Q: What is the starting design, and how does it sit on its target? The target is a DUF7455 domain-containing protein from Actinomycetes: MTPTLMPPPETAARPTTGERCDRCSAAAKVRILLADGAGDLVFCGHHANKYAEQLVKIAVDYVVDPEVTWRGSDMMSKN

The binder is a nanobody of 122 residues: DVQLVESGGGLVQAGGSLRLSCAASGFTFDAQLEYWGRQAPGKGREWVSGIISAIRYIAYASSVKGRFTISRDNAKNTLYLQMNNLKPEDTALYYCARIVYDVETKKAYAYWGQGTQVTVSS

Predicted starting complex, target first:
């Protein structure tokens, strides 16, 4: 039996104004929700797009600020 | 089968250090994400630090940045968390996890251990 981890938030939200990209200090624009309740990561638009191919392999869901177009949305929608 | 086993926890005084280990068996080296989480008594689980080797990405929760260092040893298939300048609020059950992507199902699966207790006295 797999030990229980904290589930992902029931309401996934866009990154808040205080959240910073996990790769740099820019404002986060994309939230990546990880598999099986492992939590989430946040990135600016630049790094979210730079790493899109890798992020879609670990994401179960995502939330993108409307001002940003994220390449990973196309990759995941083709499931 | 796939198993993750944490070790290295214990009782330490504030300002002290511990190194946690997470040994993996039954895995190939295809993990997409390896990370440490923790759960303090009476609180929810908190993400602590993660590594995505394919993009040379390492991240830390703001509460541990500058004090904790995540690393891995490929030869031993082991993930580490070096914890320095420990504080009482770091007291928690620390667990490791790996996210593995299955290209045939196109799904990511998480595997995690039972955890190792870290207790920091003031």
């Amino acid at each position: 039996m797999t030990p229980t981890l904290m589930p992902p938030p029931e309401t996934a939200a866009r990154p808040t104004t205080g959240e910073r990209c996990d790769r740099c200090s820019a404002a986060a624009k994309v939230r990546i929700l990880l598999a099986d309740g492992a939590g989430d990561l946040v990135f600016c638009g630049h790094h979210a797009n730079k790493y899109a191919e890798q992020l879609v392999k670990i994401a179960v869901d995502y939330v993108v600020d409307p001002e940003v177009t994220w390449r990973g949305s196309d990759m995941m929608s083709k499931n | 089968d796939v198993q993750l086993v944490e070790s290295g926890g214990g009782l330490v005084q504030a300002g002290g250090s511990l190194r946690l280990s997470c040994a993996a068996s039954g895995f190939t080296f295809d993990a997409q994400l390896e990370y440490w989480g923790r759960q303090a008594p009476g609180k929810g689980r908190e993400w602590v630090s993660g590594i995505i080797s394919a993009i040379r990405y390492i991240a830390y929760a703001s509460s541990v940045k500058g004090r904790f260092t995540i690393s891995r040893d490929n030869a031993k298939n082991t993930l580490y968390l070096q914890m320095n300048n420990l504080k009482p609020e770091d007291t928690a059950l620390y667990y490791c996890a790996r996210i593995v992507y299955d290209v045939e199902t196109k799904k990511a699966y998480a595997y995690w251990g039972q955890g190792t207790q870290v207790t920091v006295s003031s």

A: It has no reliable predicted placement on the target. All structures and binding outcomes here come from computation, and none from measurement. Numbering runs sequentially along each chain, without an antibody scheme. Substitutions are always in the binder, whose three variable loops are CDR1, CDR2 and CDR3.

Q: The first trial makes Y101F and A110V in CDR3. What happens?

A: It scores about level with the start, which remains the running best. Removing a hydroxyl and enlarging a small side chain leave the binder's placement uncertain.

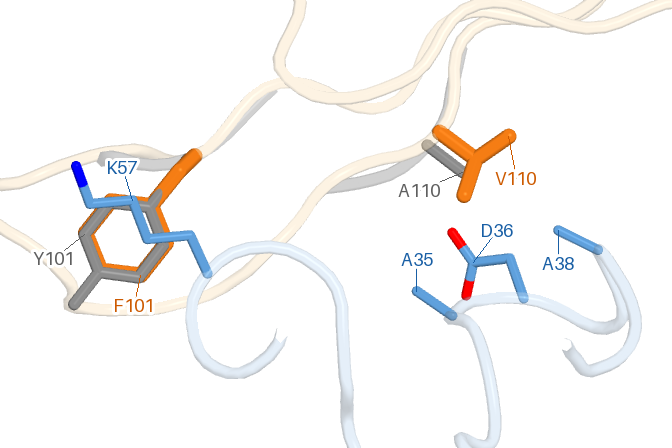
Y101F and A110V are shown with target A35, D36, A38 and K57, with old side chains gray, new ones orange and target residues blue. Here and below, any dashes link polar atoms that lie close in one sampled model; the description keeps to bonds found in a majority of the models.

Q: What about I52M and I55F in CDR2, with Y109K in CDR3?

A: The prediction is essentially unchanged. Two reshaped hydrophobic side chains and an added positive charge produce no dependable pose, and none is kept.

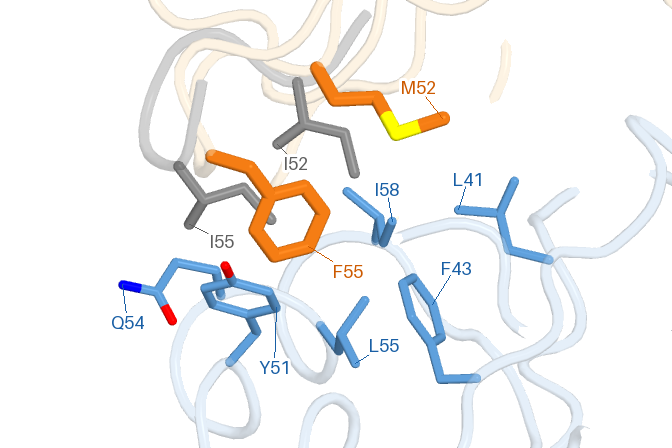
I52M and I55F are shown with target L41, F43, Y51, Q54, L55 and I58.

Q: And R56E in CDR2 with Y101D in CDR3?

A: That scores below the start. Both make the binder more negative, but without a settled pose the loss cannot be traced to any contact.

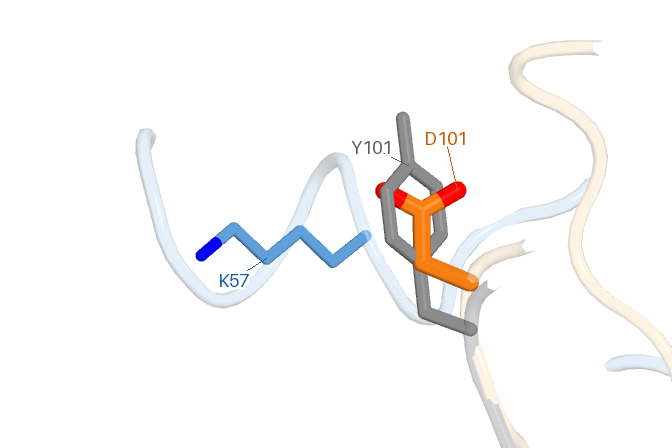
Y101D is shown with target K57.

Q: How do Y35I in CDR1 and I55F and Y57N in CDR2 fare?

A: There is no appreciable predicted gain or loss. Two aromatic rings go and another arrives, the placement stays unresolved, and the start is retained.

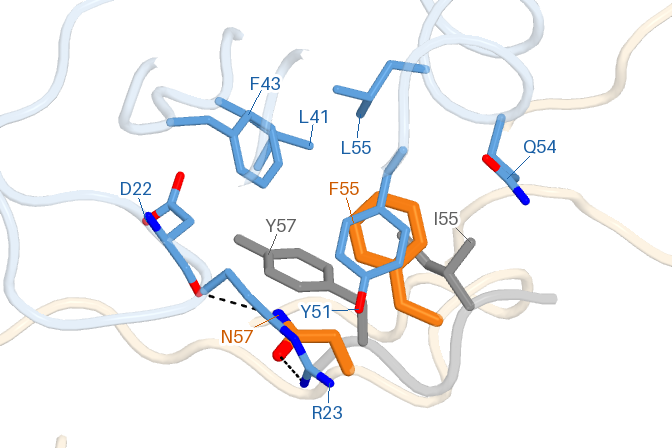
I55F and Y57N are shown with target D22, R23, L41, F43 and Y51.

Q: What if two CDR3 alanines grow, through A108F and A110R?

A: The result is a predicted loss. The loop may accommodate the extra bulk or charge poorly, though neither design is placed firmly enough to tell.

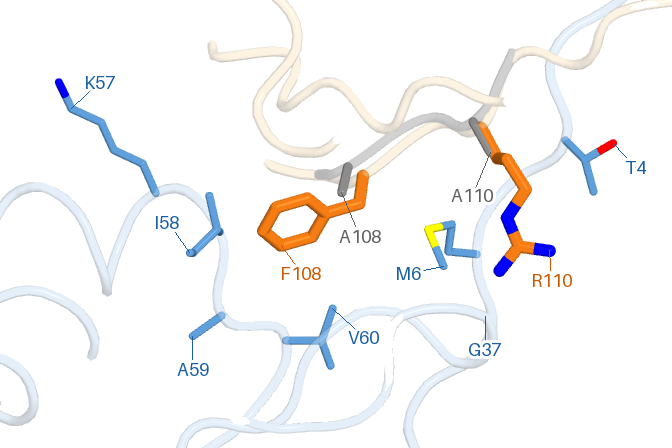
A108F and A110R are shown with target T4, M6, G37, K57 and I58, with the old binder laid onto the new pose.

Q: What comes of L33W and Y35W in CDR1, together with I52T?

A: This also scores below the start. Tryptophans offer plenty of surface to bury, but this combination yields no trustworthy interface, so contacts cannot explain the result.

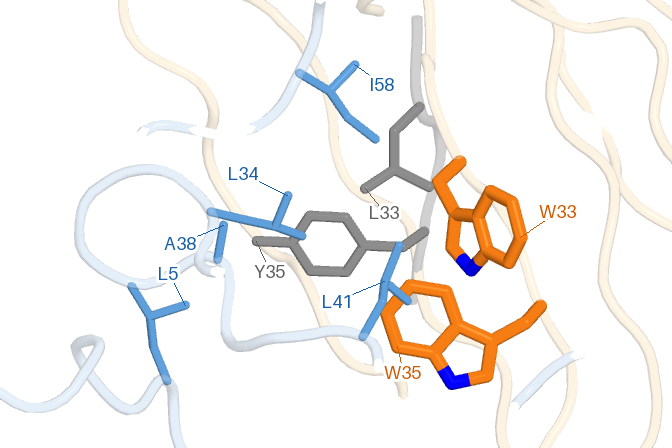
L33W and Y35W are shown with target L5, L34, A38, L41 and I58.

Q: And Y57L in CDR2 with A108P in CDR3?

A: They bring a large predicted gain and become the running best. The binder now has a definite pose. Its L57 rests against target R23 and F43, and its P108 against target A35 and I58.

Leucine plausibly suits the nonpolar surface formed by a phenyl ring and the carbon stretch of an arginine. Proline offers a compact nonpolar ring and restricts the backbone, which may steady CDR3. Since the substitutions arrive together, neither can take the credit alone.

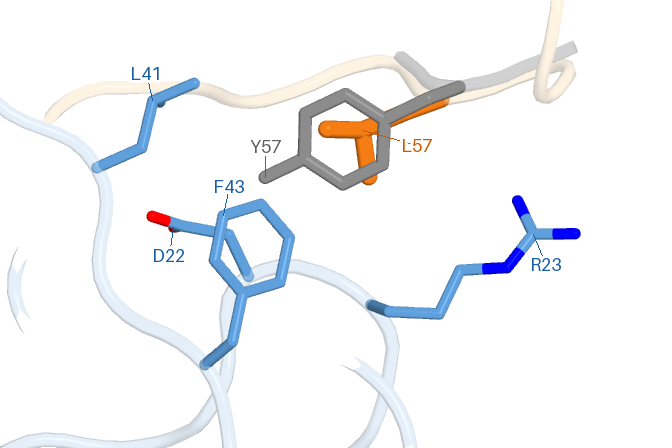
Y57L is shown with target D22, R23, L41 and F43.

Q: On that design, what do Q32D in CDR1 and K107R and Y109I in CDR3 do?

A: They score above the running best, and all three carry forward. Binder Q32 touches target K57 and I58, whereas D32 touches only K57, whose positive charge may favor an acidic neighbor. Binder L33 and I52 also gain contact with target I58. Positions 107 and 109 have no consistent target contact before or after, so any contribution from them is probably indirect.

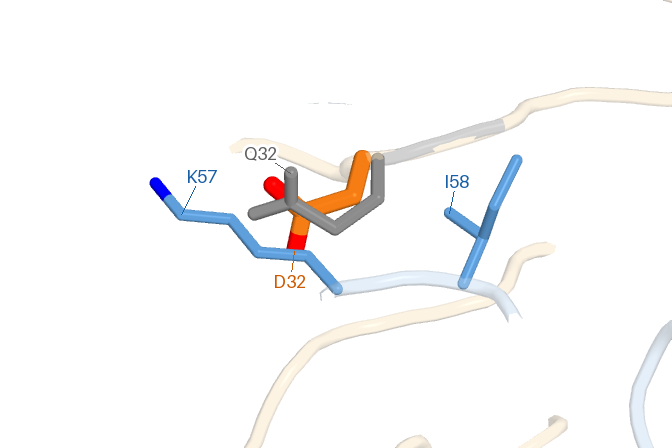
Q32D is shown with target K57 and I58.

Q: What is the effect of R56W and L57N in CDR2?

A: A large predicted loss. The backbone of binder R56 hydrogen-bonds to target R23, while W56 makes no lasting contact. Binder N57 still meets R23 and bonds to the backbone of target D22, but gives up leucine's contact with target F43. Nearby packing rearranges too, with binder I52 moving from target I58 to L41. The new contacts apparently do not repay those lost.

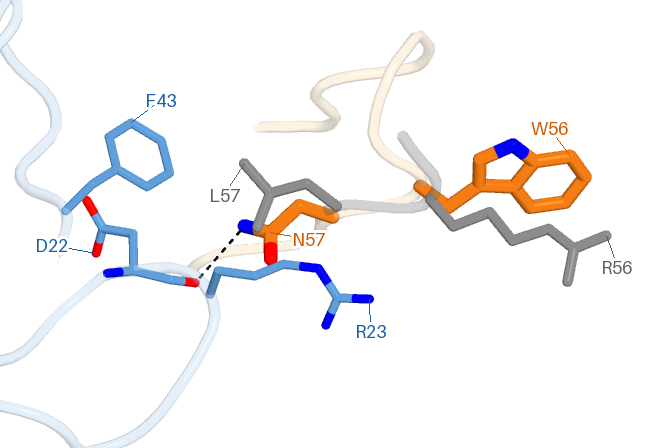
R56W and L57N are shown with target D22, R23 and F43.

Q: How about two phenylalanines, I52F and L57F?

A: The design scores far below the running best. Binder F52 keeps target I58 and adds L41, but F57 retains only R23 of leucine's two target partners. The pose shifts, breaking the bond from binder R56 to target R23 and separating binder W47 from target L34 and binder A59 from target D22. One or both rings may be too bulky for this fit.

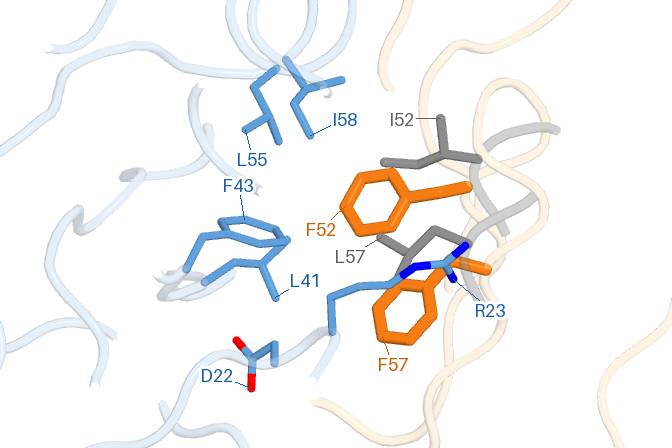
I52F and L57F are shown with target D22, R23, L41, F43, L55 and I58.

Q: What happens with D32S and L57I?

A: The predicted loss is large. Binder S32 still touches target K57, though without a complementary charge. Binder I57 keeps target F43 but trades R23 for Y51. The binder shifts, its R56 loses the bond to target R23, and its framework residues R45 and W112 let go of target D36. Isoleucine branches closer to the backbone than leucine, so shape may matter, but so may the missing charge.

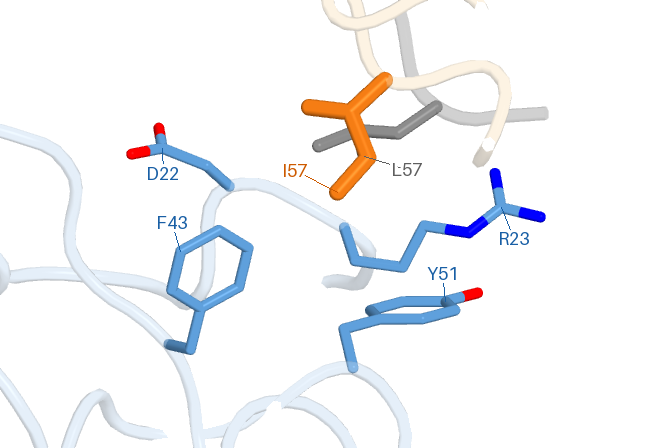
L57I is shown with target D22, R23, F43 and Y51.

Q: And I55A in CDR2, with I99L and Y101F in CDR3?

A: It falls far below the running best, although the side chains keep their target partners: Y51 and Q54 for position 55, L34 and I58 for 99, and K57 for 101. However, the binder backbone at both 55 and 56 stops hydrogen-bonding to target R23. That may outweigh new contacts, including a backbone bond between binder Y60 and target D22. No single substitution can be blamed.

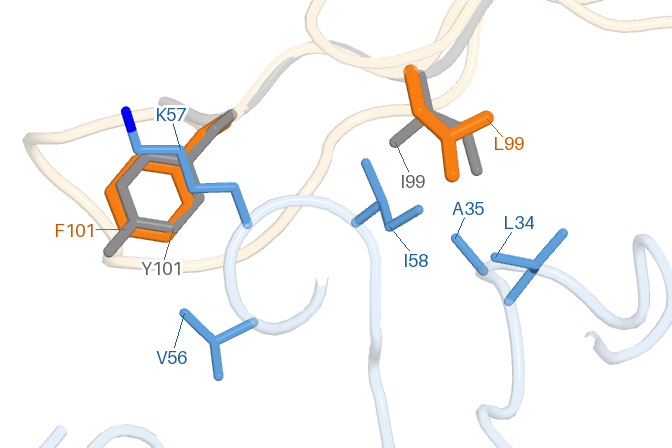
I99L and Y101F are shown with target L34, A35, V56, K57 and I58.

Q: What do I55P and L57V give?

A: They give a predicted loss. Binder P55 leaves target Y51, and its backbone bond goes to target Q54 in place of R23. The shorter V57 touches target R23 and Y51 but misses F43. In the shifted pose, binder R56 loses its bond to R23 and binder I52 leaves target I58. This again suggests that the way CDR2 sits against R23 matters.

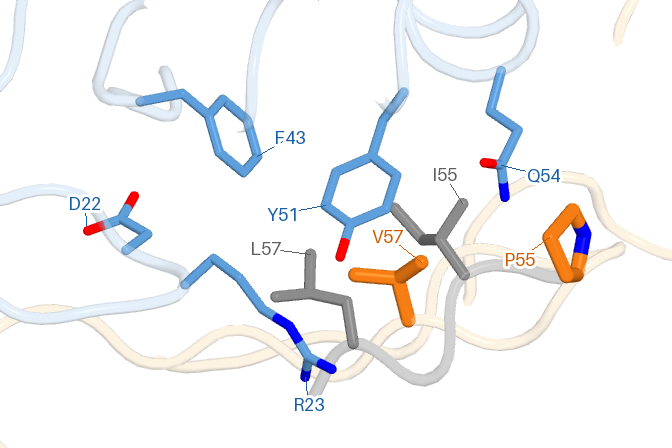
I55P and L57V are shown with target D22, R23, F43, Y51 and Q54.

Q: How does L33Y in CDR1 fare with A110Q in CDR3?

A: The pair earns a predicted gain and makes the new running best. Binder Y33 keeps leucine's contacts with target L34 and I58, and also reaches A38 and hydrogen-bonds to its backbone. Tyrosine seems suited to this spot, with a ring for the nonpolar patch and a hydroxyl for the adjoining loop. Binder A110 only grazes target A35 and D36, and Q110 brushes a wider area just as lightly.

The pose adjusts as well. Binder R45 exchanges a backbone bond for a salt bridge with target D36, binder Y35 meets target G37, and binder W47 leaves target L34 and L41 to bond with the A38 backbone. The contacts point toward Y33, but its effect is not isolated.

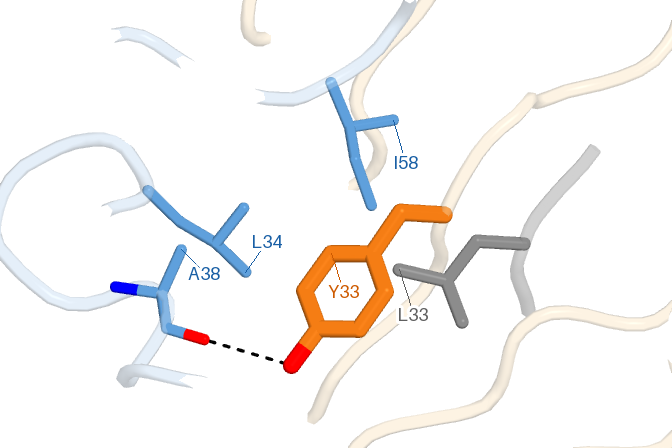
L33Y is shown with target L34, A38 and I58.

Q: What follows from Y33P with T105S in CDR3?

A: A large predicted loss, and the binder can no longer be placed reliably. Binder T105 has no regular target contact, so suspicion falls on the proline, which removes tyrosine's aromatic ring and hydroxyl and may distort the backbone.

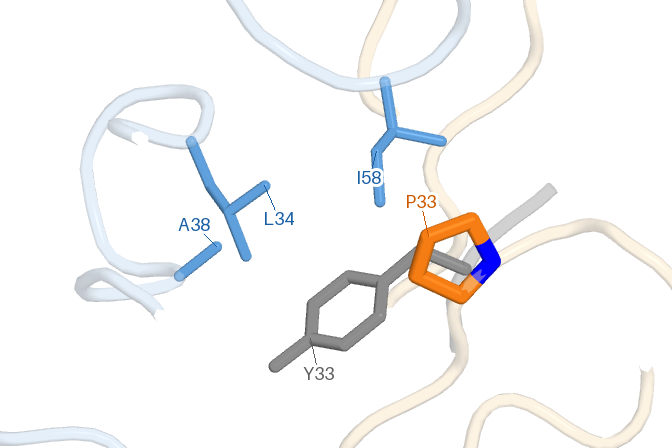
Y33P is shown with target L34, A38 and I58.

Q: And F29D and Y33M in CDR1, with Q110A?

A: That scores below the running best. Binder M33 lies against target L34, L41 and I58 but lacks the bond to A38. Binder W47 also loses its A38 bond, and binder Y35 leaves target G37. Binder A110 and P108 settle against target A35, while position 29 stays out of steady contact. A looser hold around target G37 and A38 is a plausible cause.

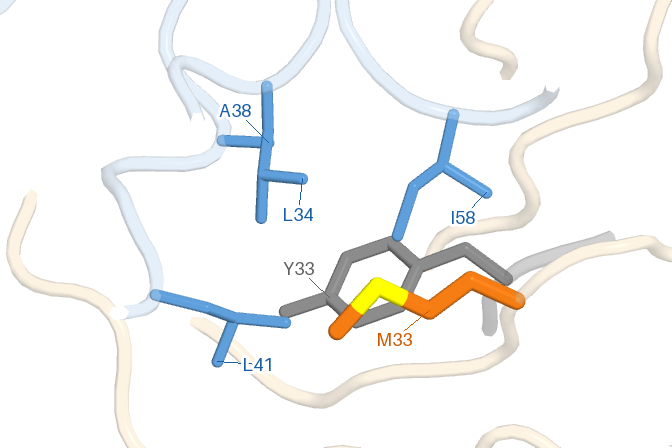
Y33M is shown with target L34, A38, L41 and I58.

Q: What about Y33R with Q110L?

A: The design scores far below the running best. Binder R33 preserves contact with target L34 and I58 and even the A38 backbone bond, losing only the packing against A38. Binder L110 just skims target A35 and D36, and binder L57 slips off target R23. These modest changes do not fully explain the loss, though placing a charge against a nonpolar patch may be costly.

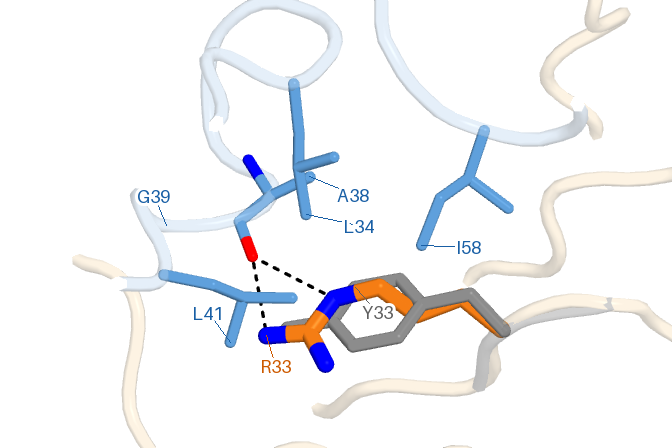
Y33R is shown with target L34, A38, G39, L41 and I58.

Q: Which design is best overall?

A: The one carrying Q32D, L33Y, Y57L, K107R, A108P, Y109I and A110Q. It scores far above the start, and its interface is predicted with moderate confidence.

Its sequence is: DVQLVESGGGLVQAGGSLRLSCAASGFTFDADYEYWGRQAPGKGREWVSGIISAIRLIAYASSVKGRFTISRDNAKNTLYLQMNNLKPEDTALYYCARIVYDVETKRPIQYWGQGTQVTVSS

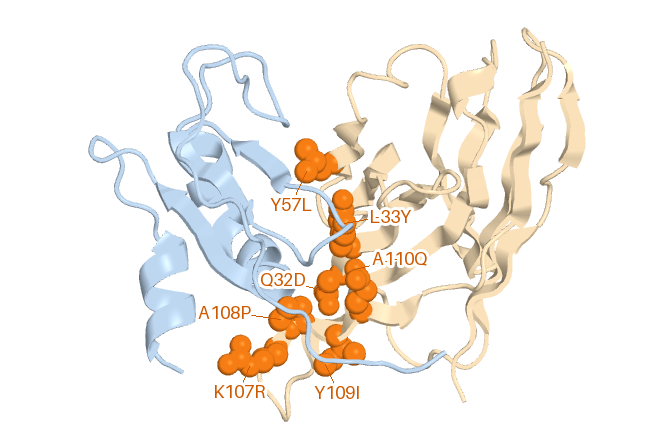
The whole final complex is shown with the target pale blue, the binder pale orange and the side chains that differ from the start as orange spheres.

Q: What does this target want from a binder?

A: Every trial combines substitutions, so preferences at single positions are inferences. In CDR2, the predictions favor leucine at binder position 57, against target D22, R23, L41 and F43. Beside it, binder I55 covers target Y51 and Q54, and the backbones of I55 and R56 hydrogen-bond to target R23.

In CDR1, they favor tyrosine at 33, covering target L34 and I58 while bonding to the A38 backbone, and possibly an acidic residue at 32 beside target K57. Nonpolar binder residues I52, I99 and P108 gather around target I58. Binder Y35 and framework residues R45 and W47 hold the target loop from D36 to G39.

The predictions disfavor combinations that replace binder L57 with a polar, aromatic or beta-branched residue, replace Y33 with proline, methionine or arginine, or pull the CDR2 backbone away from target R23. Extra bulk or a new hydrogen bond tends not to compensate when the surrounding fit is disturbed.